A binder for this site had to cover exposed hydrocarbon while also accommodating the charged and polar groups around it. The target was a RelE/ParE family toxin from a type II toxin-antitoxin system in Bacteroidota, and the site spanned both helices and strands.

The target sequence: MVVVWSKRARAALRKVHEYIAQESPKNAARVINEIIDTTLELPENPEKYPPDKYKKENDGKWRALEMYHYRVSYRIMPAEIRIVRLRHTSRTPLTY

The starting design, a 67-residue minibinder: MSEKLKEALEEAAKYLESSPKYAPGDEEKDVKILFKLWDAGEKSGDDPEGVADVIITITLFRKRRRR

In silico complex, binder last:
Amino acid sequence: MVVVWSKRARAALRKVHEYIAQESPKNAARVINEIIDTTLELPENPEKYPPDKYKKENDGKWRALEMYHYRVSYRIMPAEIRIVRLRHTSRTPLTY
Amino acid sequence: MSEKLKEALEEAAKYLESSPKYAPGDEEKDVKILFKLWDAGEKSGDDPEGVADVIITITLFRKRRRR
């Protein structure tokens, strides 16, 4: 089982990097690295984090973890963990 | 796999192997490599979501950092 980032999630992560890098390129890299590292642990325990309460009609396979004030949403699939969304927790939550 | 995607993966692999395994400052390089591979995968058209590139990049990145 491997971790895959959707195009939307990649774009969101790039924007997070750009935003933080305006003040500190090193801190931006650190945040990105720690988010990536945390998602890479998911294949060992895909259900470690709770079901995403913002996912409509969730069959229990849509999960979310929070770190650095970001919510990282992922989908558990047979051969992969797919990172589908990344949002700052201070923003208005949107269902999906 | 397209030739452009294969070339980008090979270039990134060489870069990662030549990098020091130890330095905290390598985090900036690791992010640059991650974004370069995502970009190459998206442009190649062989993998519209860049799945293979992302899997390989993240696996190599994690092993190097966690060792």
């Amino acid at each position: 089982m491997v971790v895959v980032w959707s195009k939307r999630a990649r774009a969101a992560l790039r924007k997070v990097h750009e935003y933080i890098a305006q003040e500190s390129p090193k801190n931006a890299a650190r945040v990105i690295n720690e988010i990536i590292d945390t998602t890479l642990e998911l294949p060992e325990n895909p259900e470690k984090y709770p079901p995403d309460k913002y996912k409509k009609e969730n069959d229990g396979k849509w999960r979310a973890l929070e770190m650095y004030h970001y919510r990282v949403s992922y989908r558990i699939m047979p051969a992969e963990i797919r990172i589908v969304r990344l949002r700052h927790t201070s923003r208005t939550p949107l269902t999906y | 796999m397209s030739e452009k995607l294969k070339e980008a993966l090979e270039e990134a692999a060489k870069y990662l192997e030549s990098s020091p395994k130890y330095a905290p400052g390598d985090e900036e390089k690791d992010v640059k490599i991650l974004f370069k591979l995502w970009d190459a995968g998206e442009k190649s058209g062989d993998d519209p979501e860049g799945v293979a590139d992302v899997i390989i990049t993240i696996t190599l990145f994690r092993k190097r950092r966690r060792r």

The binder met the target through its second and third helices. Each trial made substitutions in the best binder so far, called the parent. All structures and binding effects here were computed, and only experiments could confirm them.

Trial 1 changed E to D at positions 28 and 49, and predicted binding was greatly reduced. In the parent, E28 lay against target P25, K26 and A29, while E49 made a backbone hydrogen bond to target R10 and a salt bridge with R82. The variant could not be placed reliably. Aspartate keeps the charge but has less reach, which may have mattered.

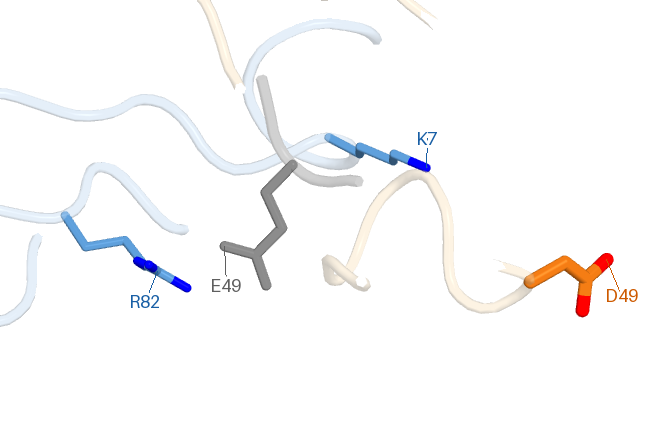
E to D at position 49, overlaid on the parent's pose near target K7 and R82, with the old side chain gray, the new one orange and target residues blue. These views use one predicted model apiece and draw its polar contacts as dashes; a bond that most other predictions lack is treated as absent in the text.

Trial 2, F to H at position 35 and F to V at position 61, was predicted to bind far worse. Binder F35 had rested on target R14 and H17, and binder F61 on target N33. No dependable complex emerged, perhaps because one ring became more polar and the other disappeared.

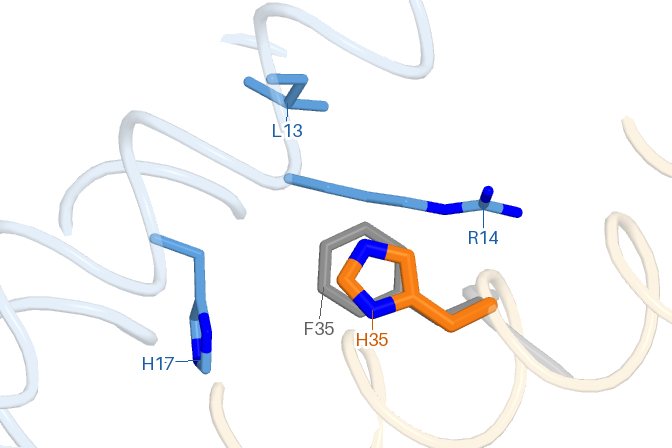
F to H at position 35, overlaid near target L13, R14 and H17.

With E to S at position 27 and I to Y at position 55, trial 3 left predicted binding essentially unchanged. Serine gave up the glutamate's packing against target A29, R30 and N33 but kept the backbone hydrogen bond to N33. Tyrosine lost the isoleucine's hold on target V2 and V4. That packing seemed dispensable here, and the parent stayed.

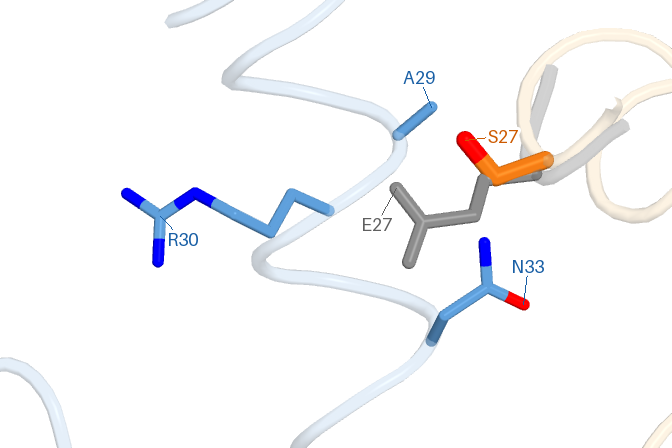
E to S at position 27, beside target A29, R30 and N33.

Trial 4 combined L to K at position 34, V to A at position 51 and F to K at position 61. Predicted affinity decreased sharply. The original residues had covered target I36, V4 and N33, respectively, and the variant had no clear binding mode. Burying lysine's charge against an isoleucine was one plausible cost.

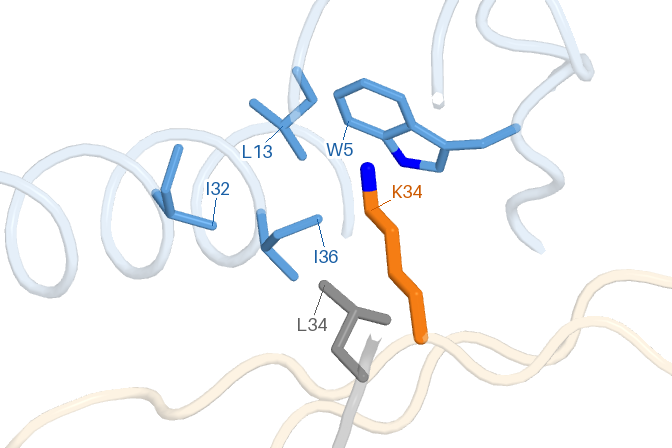
L to K at position 34, overlaid near target W5, L13, I32 and I36.

In trial 5, E to D at position 28 and I to R at position 58 made little difference to predicted affinity. Binder D28 only grazed target A29, and the arginine gave up isoleucine's packing on target I36 and L40. The binder shifted, however: its D53 now bonded to the target's W5 backbone and paired with R10, and its V54 met target V2. These gains may have offset the losses, but the variant was not kept.

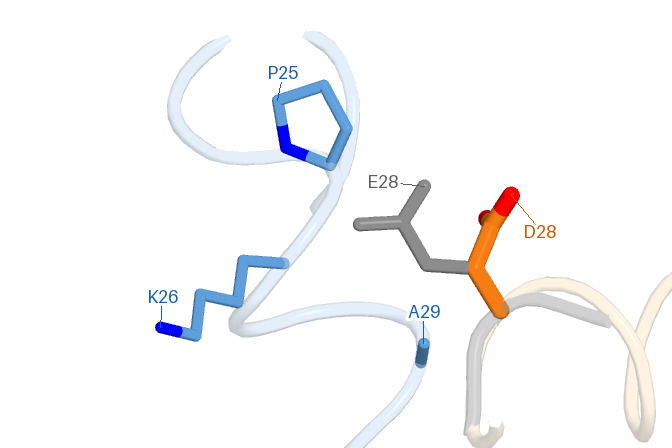
E to D at position 28, beside target P25, K26 and A29.

Trial 6 changed W to F at position 38, V to I at position 54 and R to A at position 62, and was predicted to bind about as well as the parent, which remained. The smaller ring still covered target W5, R10 and L13, though not R14. Binder I54 made no lasting contact, A62 only brushed target L40, and binder E42 lost its salt bridge to target R14. Phenylalanine apparently did much of tryptophan's job.

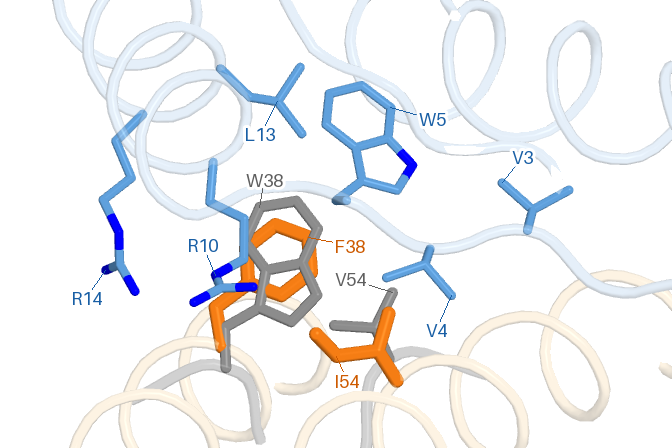
W to F at position 38 and V to I at position 54, near target W5, R10, L13 and R14.

Trial 7 introduced L to E at position 34, G to I at position 50 and I to E at position 55, a set expected to reduce affinity severely. Binder L34 had touched target I36, binder I55 had covered target V2 and V4, and the glycine had skimmed target R10. The variant's placement was uncertain. Carboxylates are costly to strip of water, and those nonpolar patches probably offered little in return.

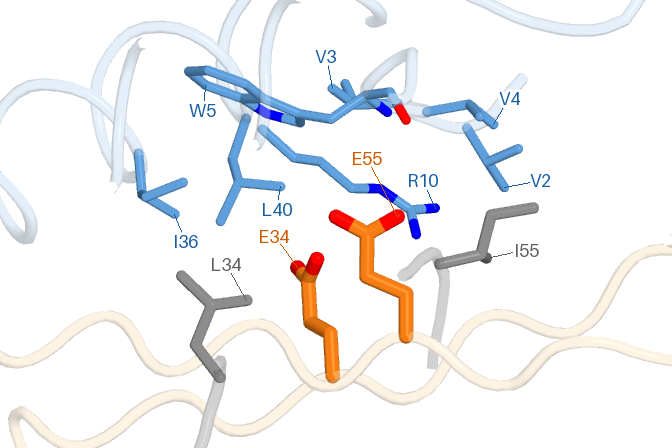
I to E at position 55 and L to E at position 34, overlaid near target V2, V4 and I36.

After E to M at position 28 and G to P at position 45 in trial 8, predicted binding was much reduced. No convincing complex remained to show what became of the contacts with target P25, K26 and A29. Binder G45 had sat in a loop without a stable target contact, so a rigid proline might have acted through the binder's own shape.

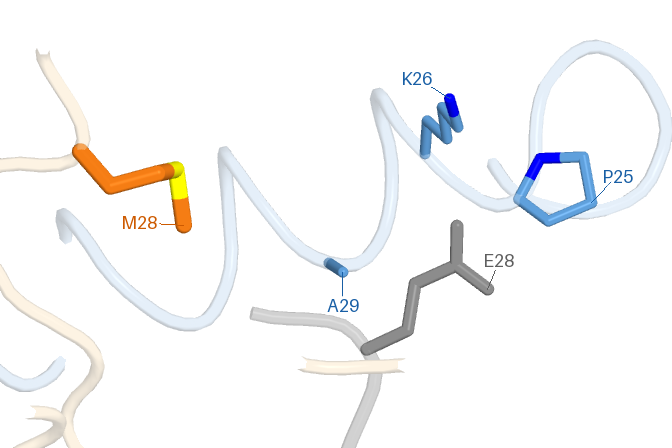
E to M at position 28, overlaid near target P25, K26 and A29.

Trial 9 made E to D at position 27, I to L at position 56 and T to S at position 59, and predicted affinity increased. Binder D27 retained packing on target A29 and the backbone hydrogen bond to N33. On the third helix, two previously unengaged positions reached the target: the leucine lightly touched L40, and the serine hydrogen-bonded to D37. Binder R62 also settled against target N33. The new polar contact may have helped, though it was not tested alone. All three substitutions were carried forward.

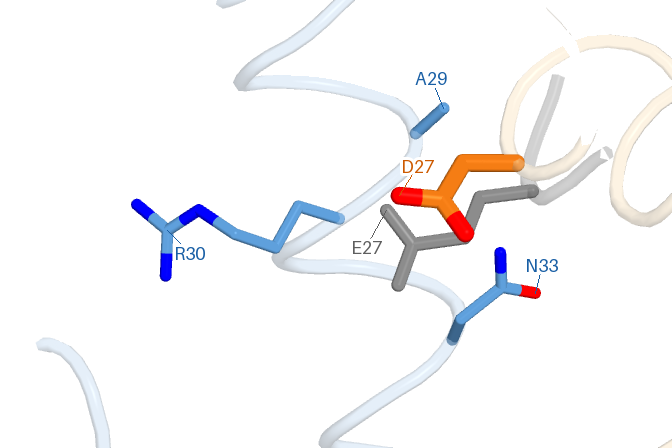
E to D at position 27, beside target A29, R30 and N33.

Trial 10 paired W to F at position 38 with T to K at position 57, and predicted binding was improved. In this parent the tryptophan touched target W5, R10, L13 and I36. Phenylalanine kept only W5 and R10, while binder F35 picked up target L13, suggesting that the two rings shared the surface well. Binder E42 switched its salt bridge from target R10 to K7. The new lysine had no persistent target contact but could have contributed indirectly. This became the parent.

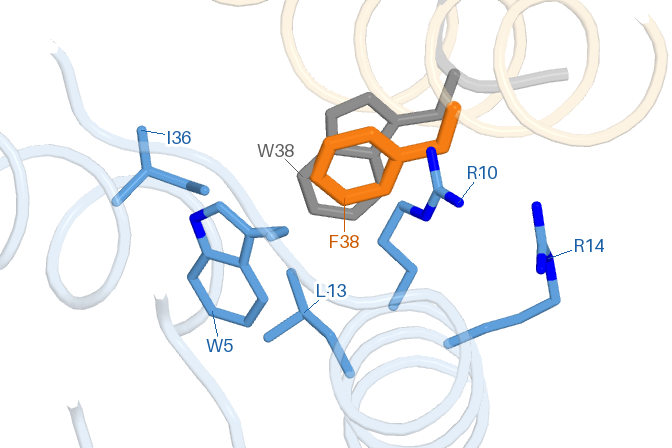
W to F at position 38, among target W5, R10, L13, R14 and I36.

Trial 11 changed E to R at position 28, F to R at position 35 and R to G at position 66, and was predicted to bind much worse. Binder E28 had met target P25 and A29, binder F35 had covered target L13, R14 and H17, and binder R66 had scarcely reached target D37. No reliable arrangement was found. Trading a ring for a positive charge beside target R14 was a likely liability.

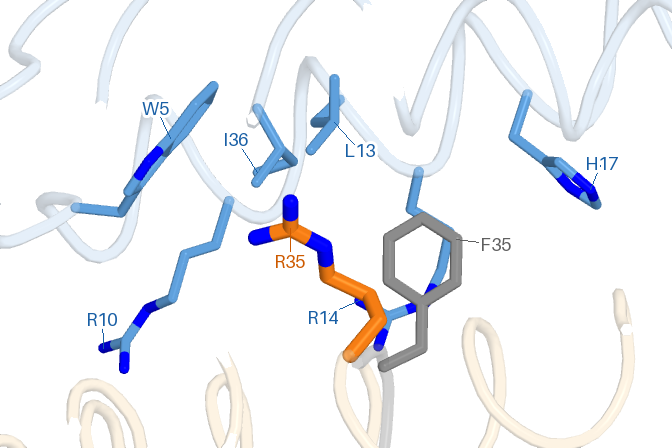
F to R at position 35, overlaid near target L13, R14 and H17.

In trial 12, K to D at position 43 and P to E at position 48 were expected to enhance affinity. Glutamate preserved proline's packing on target V4 and added a salt bridge to target R82. That pairing may have outweighed its proximity to the target's negative E80 and the loss of the bridge from binder E42 to target K7. Position 43 held no steady contact either way, although a more negative binder might suit the site's basic residues. Both substitutions entered the parent.

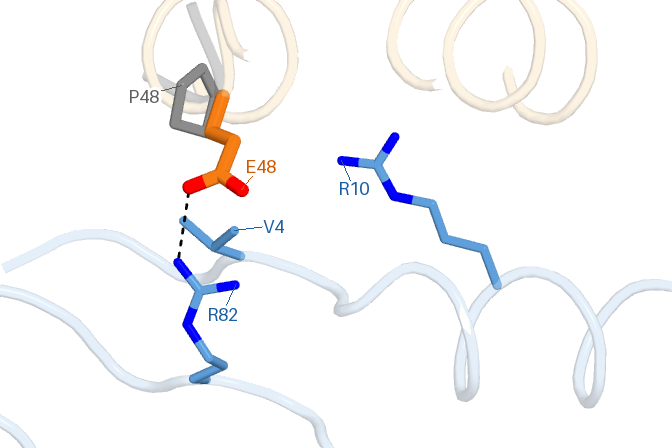
P to E at position 48, beside target V4, R10 and R82.

Trial 13 brought E to K at position 17 and L to R at position 34, and predicted affinity decreased steeply. Binder E17, on the first helix, had not engaged the target, whereas binder L34 had leaned on target I36. As with lysine and glutamate at position 34, the complex could not be modelled with confidence, again suggesting that charge did not suit this spot.

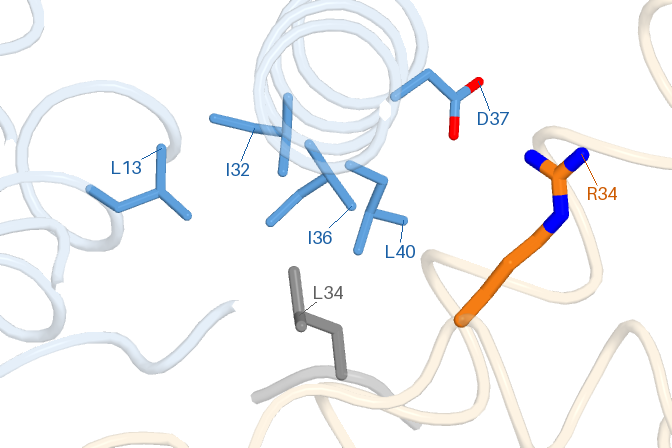
L to R at position 34, overlaid near target L13, I32 and I36.

For trial 14, F to R at position 35 came with D to N at position 39, and predicted binding was strongly reduced. The pair removed both the ring covering target L13, R14 and H17 and the negative charge paired with R14. The resulting geometry was uncertain, but repulsion between the new arginine and target R14 was a reasonable suspicion.

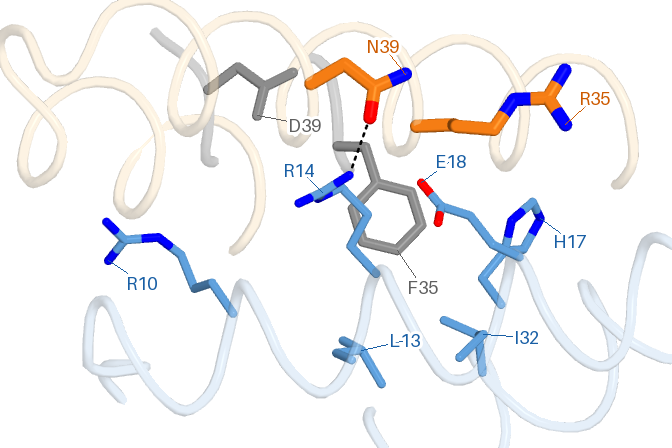
F to R at position 35 and D to N at position 39, near target L13, R14 and H17.

Trial 15, F to Y at position 35 and K to F at position 63, was predicted to bind far worse. Tyrosine stayed on target R14 and H17 and even hydrogen-bonded to H17, but ceded target L13 to binder F38. Position 63 lost its contact with target D37. The binder moved, pulling its E28 off target P25 and K26 and its E42 off target K7. An added hydrogen bond apparently could not repay those losses.

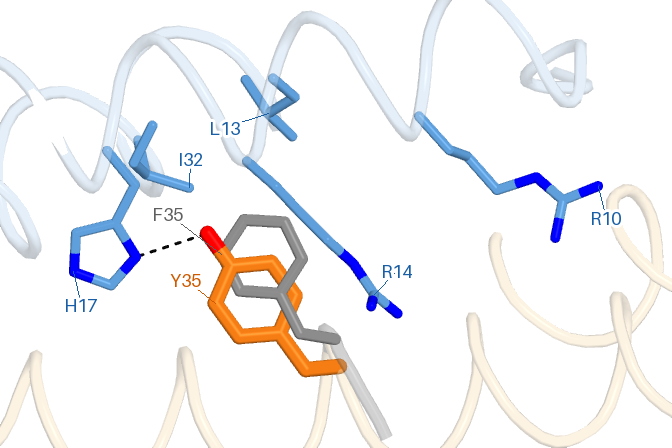
F to Y at position 35, beside target L13, R14 and H17.

Trial 16 substituted D to Y at position 27 and R to T at position 62, which was expected to reduce affinity greatly. Tyrosine spread over target A29, R30 and N33 and kept the backbone hydrogen bond, but lacked aspartate's additional bond to N33. Threonine lost the arginine's hydrogen bond to target N33 and salt bridge to D37. The binder shifted, gaining contact between its F38 and target L13 but losing packing on target P25, K7 and V4. The polar network seemed worth more than the added bulk.

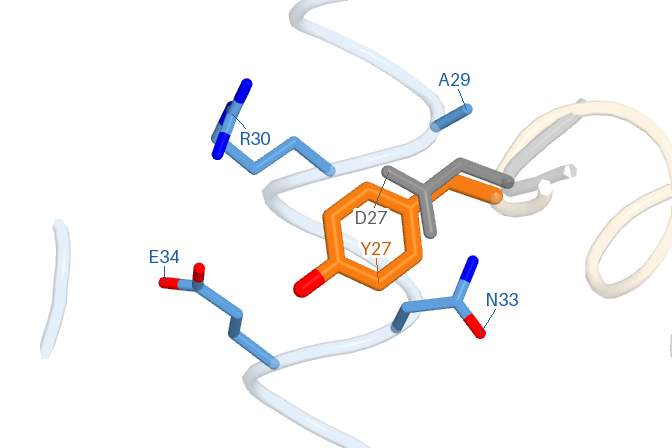
D to Y at position 27, beside target A29, R30, N33 and E34.

With F to W at position 38 and A to G at position 52 in trial 17, predicted affinity decreased markedly. Tryptophan regained target L13 and I36 but lacked the backbone hydrogen bond to R10. Binder F35 lost target L13, and binder E48 drew away from target V4 and E80. The larger ring may have crowded its neighbor, though trial 6 had shown no clear preference. Glycine, replacing an alanine that skimmed target V2 and V3, could also have loosened the third helix.

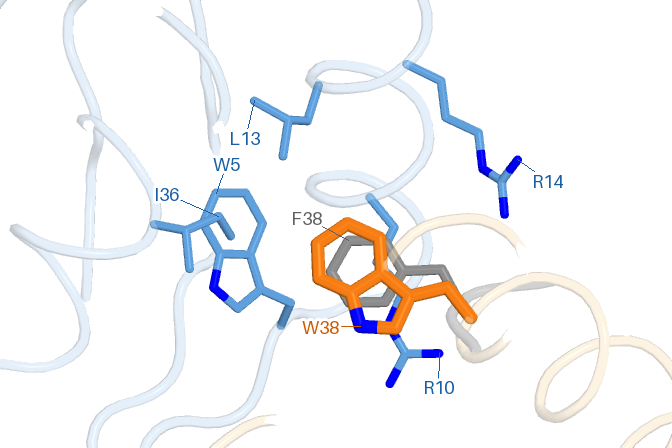
F to W at position 38, among target W5, R10, L13, R14 and I36.

Trial 18 changed S to A at position 18 and E to G at position 42, and predicted binding was about the same. Position 18 stayed out of steady contact. Binder G41 and G42 made backbone hydrogen bonds to target R10, and binder D43 took over the glutamate's packing on target K7, while binder E28 lost target K26. Neighbors seemed to compensate for the missing side chain, and the parent was retained.

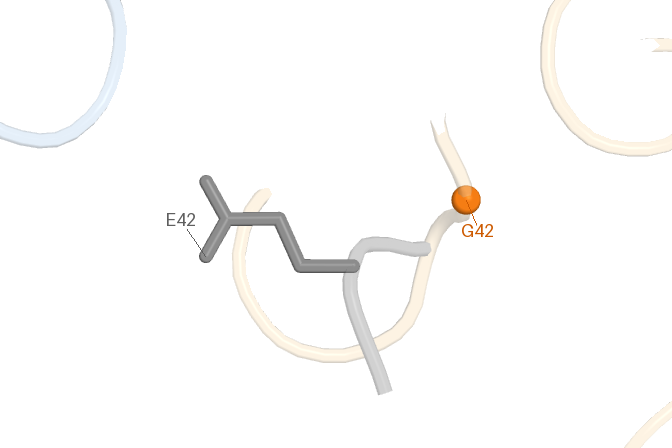
E to G at position 42, with the old binder laid onto the new pose and no target residue close enough to draw.

The best design overall came from trial 12. It carried the substitutions of trials 9, 10 and 12, had a confidently modelled interface, and was predicted to bind far better than the start.

Its sequence: MSEKLKEALEEAAKYLESSPKYAPGDDEKDVKILFKLFDAGEDSGDDEEGVADVILKISLFRKRRRR

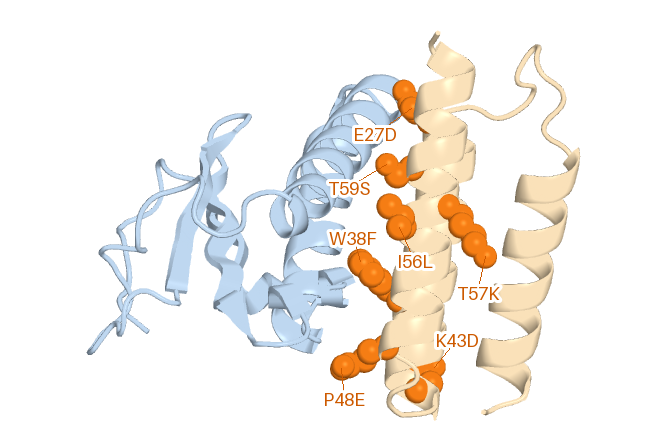
The whole final complex, with the target pale blue, the binder pale orange and side chains that differ from the start as orange spheres.

Because substitutions always came in groups, the preferences of single positions remained inferences. The predictions favored a nonpolar center on the binder's second helix: V31 against target H17, A29 and I32, leucine at position 34 against target I36, phenylalanine at position 35 over target L13, R14 and H17, and an aromatic at position 38, preferably phenylalanine in the later designs, on target W5 and R10.

Around that center, they favored matched polar partners. Binder D27 and R62 hydrogen-bonded to target N33, binder S59 and R62 engaged target D37, and acids at binder positions 39 and 48 paired with target R14 and R82. Binder L56 added nonpolar cover for target L40. The predictions disfavored variants with any charge at position 34, a more polar or positive residue at position 35, or a disrupted network around target N33 and D37.